User: The target is ribosome-binding factor A from a Chloroflexota bacterium: MSIRIERINYSIRKIIGHAISTELSDPRISSTISVTKVSVSHDLSKANVYVSLFLDTNDEEQILMALRSSAGRLRKIISNKLRIRKIPKLIFLIDSQINEALKIDALIDDINNGKFETYR
The starting design is an 89-residue minibinder: SRRRRARQAREALEELQASLAVHRRDLRTGVLPPREFIYVVGKESRRIVLSYLEAAGANLSPEFFRALREIRRLLAIGMRRLAEEARRQ

In silico complex, binder last:
């Protein structure tokens, strides 16, 4: 059912989002990473996990690598918290369109707080 | 030179204001899907804002701060429309 898949999508997004902030020890993974969308295939074989980077980082590849290396642990956490027949393979992707909005919003905060050094 | 930097700051602010006028039109006409609108606004605004900061130094004009608020307003509307689109699907 599409309602069942939507519930699984929501549950996995919440579980991974929490785990990134509290349960992973990789130093490249931080609370500035947000899970914006999860899309599980209808046969539960894979889940596309879209993430945004809150801060402007120059190394999106390193963050994706860290998430991929954590995939086994994340799947175990999902299996402990969510009762489903198959635990999907996790495919991590950058949500680049939302990420651009977060970058400018953070820049505006810095300007308003006087954190940018300006040369006159 | 200080004179060159002041001219560059004025030009960057004018570019930002012109860019925002286009973004307002795009929002009103709905020419871009919400996700693409957010991307274009965010990316273009960030580039121009950084150019202005480099040129203006300590002299950030009141018009610049108004432009920053407008950027946030446009992005907020785009994000709201994106959320509405997701609920319909």
């Amino acid at each position: 059912m599409s309602i069942r898949i939507e519930r699984i999508n929501y549950s996995i997004r919440k579980i991974i989002g929490h785990a990134i902030s509290t349960e992973l020890s990789d130093p490249r993974i931080s609370s500035t990473i947000s899970v914006t969308k999860v899309s599980v295939s209808h046969d539960l074989s894979k889940a596309n996990v879209y993430v945004s980077l809150f801060l402007d980082t120059n190394d999106e590849e390193q963050i994706l690598m860290a998430l991929r290396s954590s995939a086994g642990r994340l799947r175990k956490i999902i299996s402990n918290k969510l009762r489903i027949r198959k635990i999907p393979k996790l495919i991590f992707l950058i949500d680049s369109q939302i990420n651009e909005a977060l970058k400018i919003d953070a820049l505006i905060d810095d300007i308003n707080n006087g954190k940018f050094e300006t040369y006159r | 030179s200080r004179r060159r930097r002041a001219r560059q700051a004025r030009e960057a602010l004018e570019e930002l204001q012109a860019s925002l006028a286009v973004h307002r039109r795009d929002l009103r006409t709905g020419v871009l899907p919400p996700r693409e609108f957010i991307y274009v606004v965010g990316k273009e605004s960030r580039r121009i804002v950084l150019s202005y900061l480099e040129a203006a130094g300590a002299n950030l004009s009141p018009e610049f701060f108004r432009a920053l608020r407008e950027i946030r307003r446009l992005l907020a509307i785009g994000m709201r429309r994106l959320a509405e689109e997701a609920r319909r699907q």
How does it sit on the target?

Expert: Its second and third helices lie against a helical stretch of the target. Binder Val49, Leu50, Leu53, Phe64, Phe65, Leu68 and Ile71 cover the hydrophobic target residues Ile104, Leu107, Ile108 and Ile111. Binder Arg35 forms a salt bridge with target Asp95, and binder Arg72 with target Asp105 and Asp109. All structures and effects on binding here are computed, not measured.

User: Do E36D and R72S together undermine what the starting design does well?

Expert: No, the variant is predicted to keep pace, and the start remains the running best. Binder position 36 has no stable contact either way. Ser72 gives up arginine's salt bridges and backbone hydrogen bond and only grazes target Ile108, suggesting that those interactions are dispensable here or offset elsewhere.

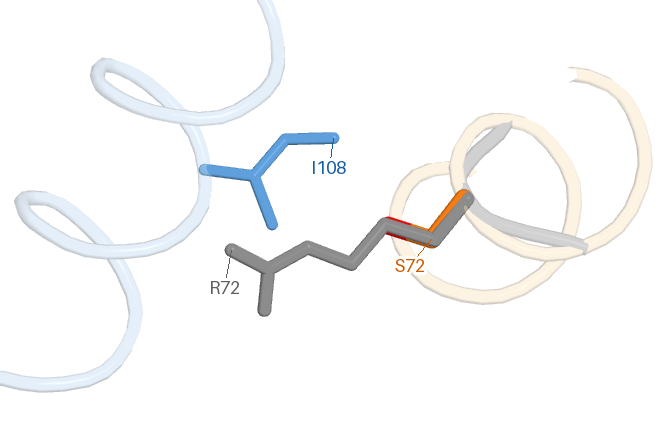
R72S near target Ile108, with the old binder overlaid on the new pose, the old side chain gray, the new orange and target residues blue. In every panel, a dashed line is a polar contact in that particular model; some don't hold up in repeat predictions, and the text doesn't count them.

User: Is the variant with R46D and A58R a stronger binder?

Expert: Yes, it is predicted to be stronger and becomes the running best. Binder Asp46 keeps contact with target Ile104 but leaves Lys103, while binder Arg58 finds no lasting partner where alanine brushed target Tyr119. The pose shifts, bringing binder Lys43 against target Ala101. Removing a positive charge beside Lys103 may help, but neither change can be credited alone.

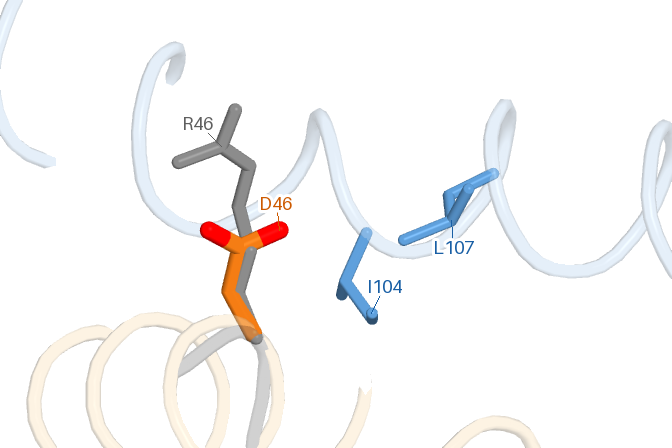
R46D beside target Ile104 and Leu107, with the old binder overlaid on the new pose.

User: Tell me whether the M79F variant gains or loses affinity.

Expert: It gains predicted affinity, and the change carries forward. In the binder's third helix, Met79 touched target Phe54 and Leu102. Phe79 keeps both and also reaches Ser34 and Ser52 on the target's strands. The broad, rigid ring probably fills this space better than a flexible chain.

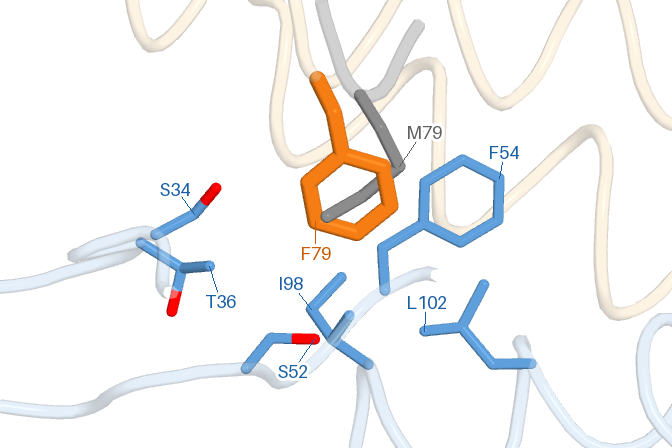
M79F among target Ser34, Ser52, Phe54 and Leu102.

User: How does L53F fare compared with the running best?

Expert: It fares far worse in the prediction. Binder Leu53, in the second helix, rests against target Ile111 and Phe116, whereas the variant has no reliable placement. The ring may be too bulky for that spot.

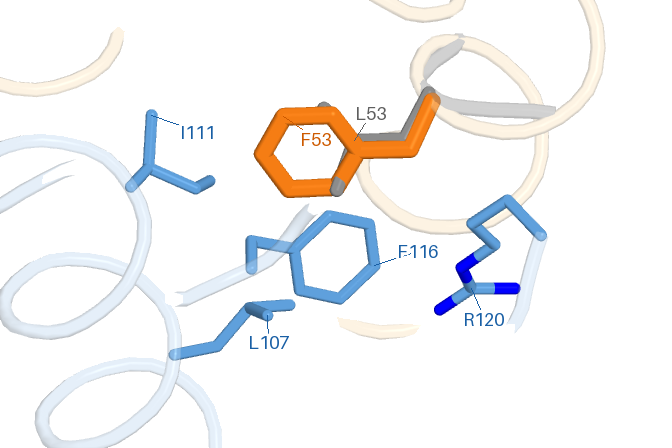
L53F overlaid on the earlier pose, near target Leu107, Ile111 and Phe116.

User: Do Y39F and Q89D undermine the running best?

Expert: Yes, predicted binding falls sharply. Binder residue 39 still meets target Gln97 without its hydroxyl, but at the binder's tip Asp89 hardly reaches target Lys14, which glutamine lay against. Binder Leu75 also loses target Leu102. The missing hydroxyl, the shorter tip residue or both could be responsible.

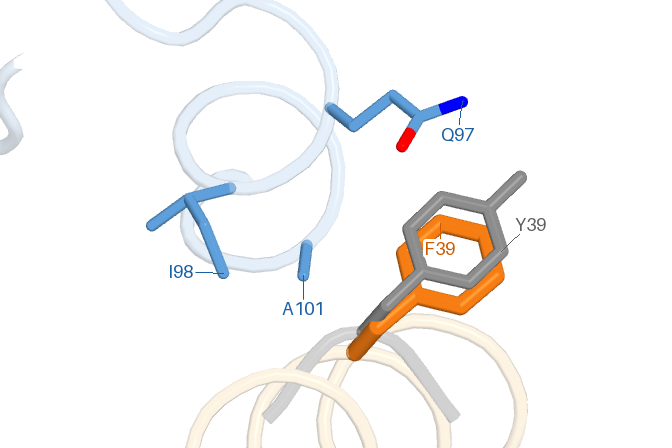
Y39F beside target Gln97, Ile98 and Ala101.

User: Does Y39F paired with R58H make a stronger binder?

Expert: No, it is predicted to be much weaker, with no dependable pose. In the running best, binder Tyr39 touches target Gln97, and the binder's loop residue Arg58 now forms a salt bridge with target Glu117. Mostly neutral histidine would replace that poorly. Both Y39F variants suffer, which casts suspicion on that change without isolating it.

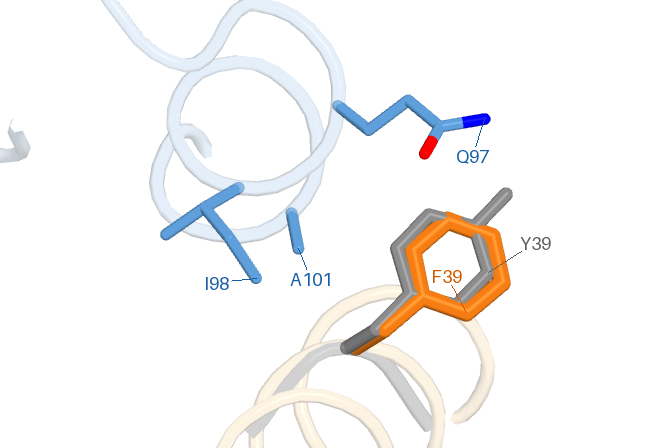
Y39F overlaid on the earlier pose, near target Gln97, Ile98 and Ala101.

User: Does the variant with L60A and L68I gain or lose affinity?

Expert: It loses a great deal of predicted affinity and cannot be placed with confidence. Binder Leu68 sits on target Ile108 and Ile111, and binder Leu60 skims Ile111 from the loop. Alanine removes hydrophobic bulk and isoleucine branches closer to the backbone, so either could spoil the fit.

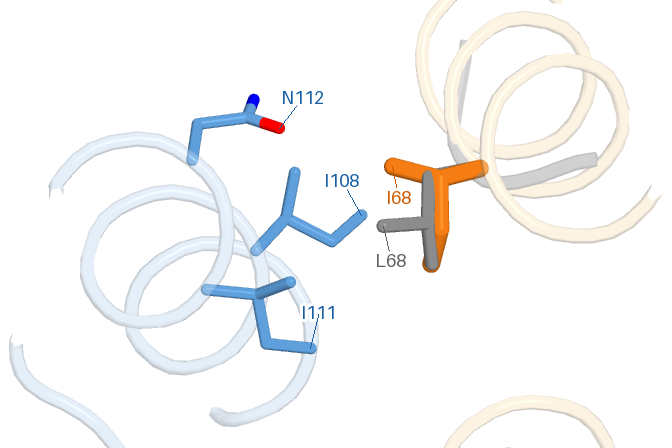
L68I overlaid on the earlier pose, near target Ile108, Ile111 and Asn112.

User: How do R10A and R58P fare?

Expert: Worse, as modelled. Position 10, in the binder's first helix, has no regular target contact before or after. Pro58 loses the salt bridge to target Glu117, and binder Leu75 slips off target Phe54. The lost charge or a stiffer loop could explain this, though R10A may contribute.

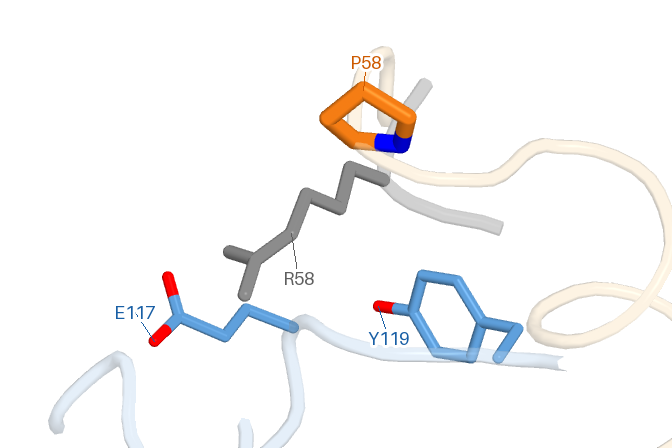
R58P near target Glu117 and Tyr119.

User: Do R58K and A86E undermine what already works?

Expert: Yes, severely in the prediction, which yields no trustworthy pose. Lysine keeps the charge that binder Arg58 offers target Glu117. Binder Ala86 lies close against target Gly17, where glutamate may lack room, but the two effects cannot be separated.

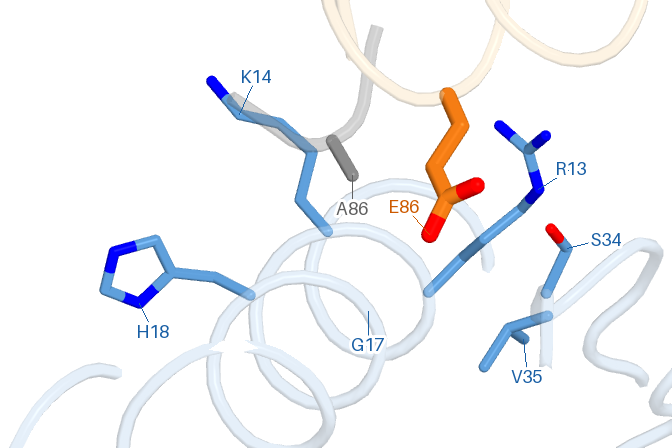
A86E near target Arg13, Lys14, Gly17 and His18.

User: Is the F79L variant a stronger binder?

Expert: No, it is expected to be far weaker. Binder Leu79 still touches target Phe54 and Leu102 but misses Ser34 and Ser52, and binder Leu75 loses Phe54. Hydrophobicity alone seems insufficient here without the ring's reach and flat shape.

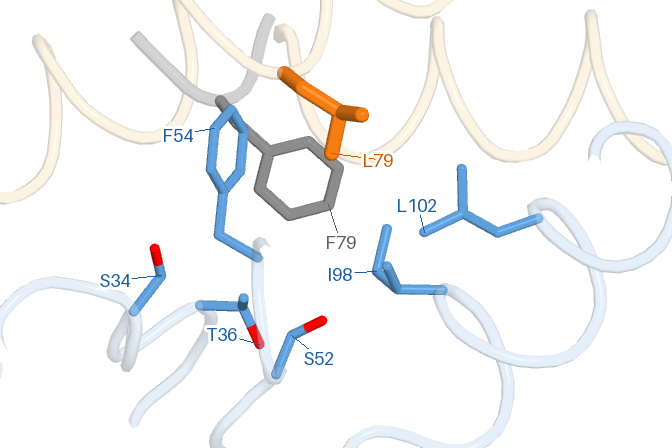
F79L among target Ser34, Ser52, Phe54 and Leu102.

User: Tell me whether R35E with I38F gains or loses affinity.

Expert: It loses computed affinity heavily, leaving the pose uncertain. Binder Arg35 pairs with target Asp95, hydrogen-bonds to Gln97 and lies against Thr36, Lys37 and Ile98. Glutamate might suit Lys37, but would probably repel Asp95. Binder Ile38 also touches Ile98, where phenylalanine could add crowding.

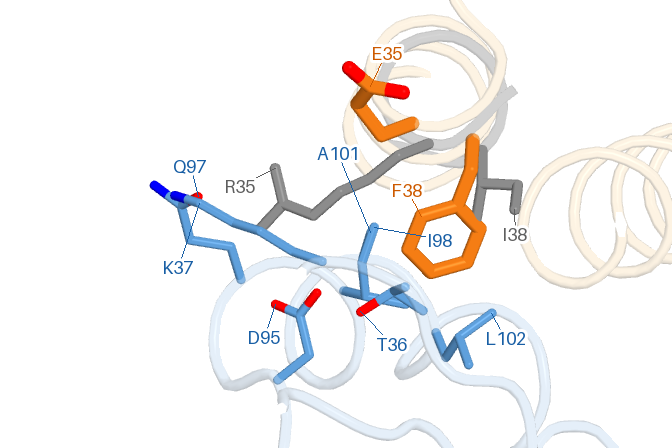
R35E and I38F overlaid on the earlier pose, near target Lys37, Asp95, Gln97 and Ile98.

User: How does the variant with D46P and E85Q compare with the running best?

Expert: It is predicted to fare far worse. Binder Pro46 retains target Ile104, but the neighbouring binder residues Lys43 and Val49 lose target Ala101 and Ile104, perhaps because proline distorts the helix. At binder position 85, a salt bridge to target Arg13 becomes a hydrogen bond, another possible cost.

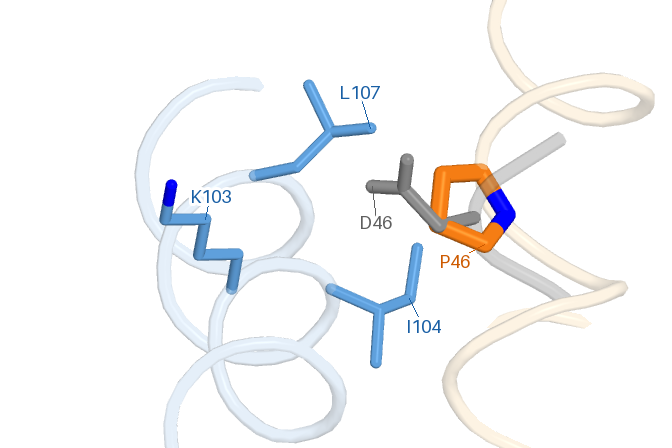
D46P beside target Lys103, Ile104 and Leu107.

User: Do S45N and E85R undermine the running best?

Expert: Yes, modelled binding is much poorer, and no clear pose emerges. Binder Ser45 only brushes target Ile104, while binder Glu85 pairs with target Arg13. Arginine at 85 would plausibly turn that attraction into repulsion, and asparagine at 45 may also suit the helix poorly.

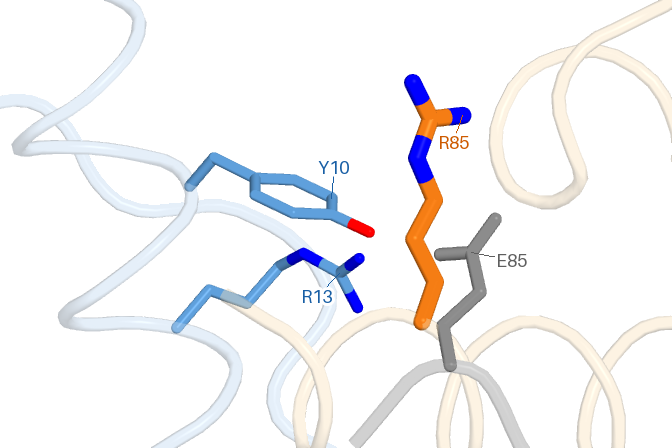
E85R overlaid on the earlier pose, near target Tyr10 and Arg13.

User: Is the variant with D46R and A76I a stronger binder?

Expert: Yes, it is predicted to be stronger and becomes the running best. Binder Ala76 scarcely reached target Phe54, whereas Ile76 nestles against Phe54 and Leu55. Binder Arg46 returns, touching target Lys103 as well as Ile104. The added hydrophobic contact is a plausible cause, though not isolated, and Asp46 is evidently not essential.

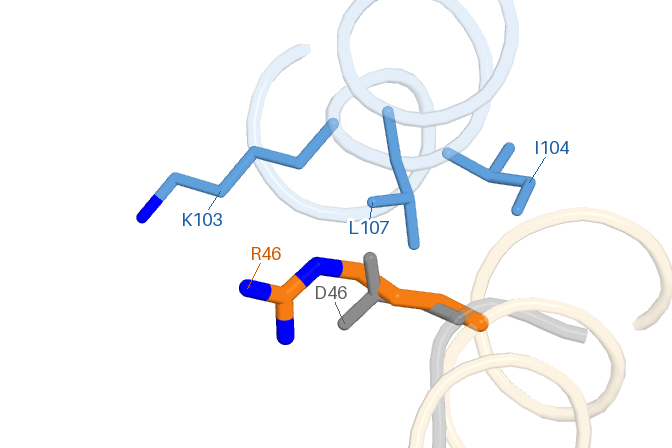
D46R beside target Lys103, Ile104 and Leu107.

User: Does R58A with F79M gain or lose affinity?

Expert: It loses much of its predicted affinity. Binder Met79 keeps only target Phe54, giving up Ser34, Ser52 and Leu102. Binder Arg58 by now lies near the like-charged target Arg120, and alanine there has no stable contact. The other results at position 79 point to the lost ring as the likelier cause.

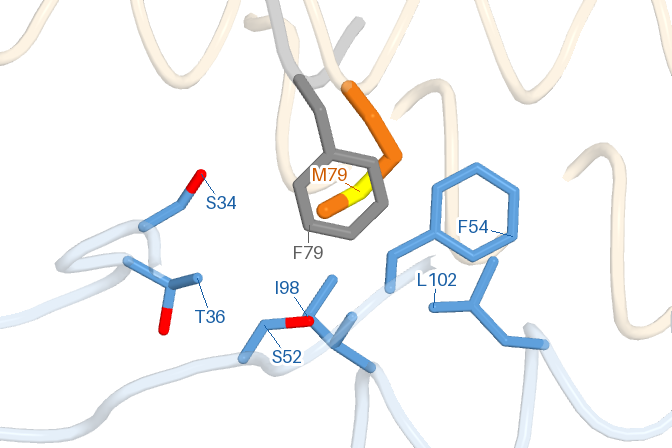
F79M among target Ser34, Ser52, Phe54 and Leu102.

User: Briefly, how does L53I with F79W fare?

Expert: It fares worse in the prediction. Binder Ile53 touches target Phe116 instead of Ile111 and Tyr119. Binder Trp79 keeps phenylalanine's partners and adds the target's own Leu53, but binder Leu75 loses target Phe54 and Leu102, and binder Ile76 loses target Leu55. The larger ring may push its neighbours away, although L53I could also be responsible.

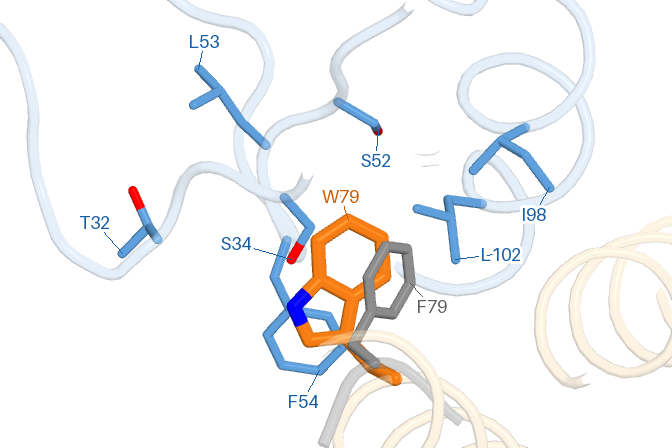
F79W among target Ser34, Ser52, Leu53, Phe54 and Leu102.

User: Which design comes out best, and what does this target want?

Expert: The best design carries A58R, A76I and M79F, with position 46 back at arginine: SRRRRARQAREALEELQASLAVHRRDLRTGVLPPREFIYVVGKESRRIVLSYLEAAGRNLSPEFFRALREIRRLLIIGFRRLAEEARRQ
It is predicted to bind far better than the start, with a confidently modelled interface.

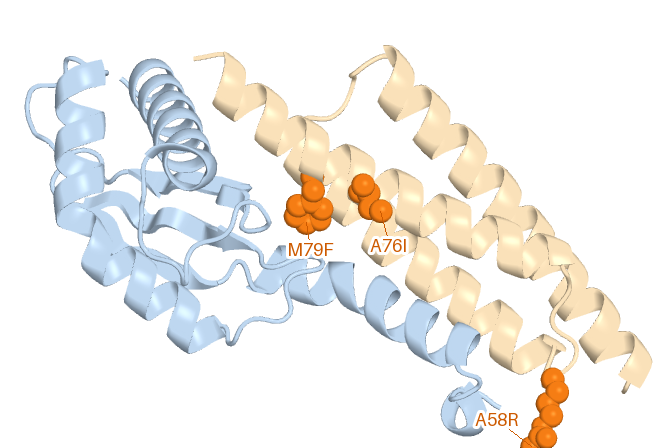
The whole final complex, with the target pale blue, the binder pale orange and side chains that differ from the start as orange spheres.

The predictions favor phenylalanine at binder position 79, spanning target Ser34, Ser52, Phe54 and Leu102. This is the clearest lesson, since single changes show methionine and leucine both doing worse. Beside it, Leu75 and Ile76 provide aliphatic cover around target Phe54. Binder Val49, Leu50, Leu53, Phe64, Phe65, Leu68 and Ile71 hold the target's hydrophobic helix, with leucine preferred to phenylalanine at 53.

Around that core, the favored design has binder Arg35 facing target Asp95, binder Glu85 facing target Arg13, binder Tyr39 against target Gln97, a small alanine at 86 against target Gly17, and arginine in the loop at 58. These preferences are less certain because they come from paired changes. Binder position 46 accepts either charge, and the salt bridges of binder Arg72 appear dispensable in the starting design.

The predictions suggest avoiding charge reversals at binder positions 35 and 85, proline at 46 or 58, and extra bulk at 38, 53 or 86.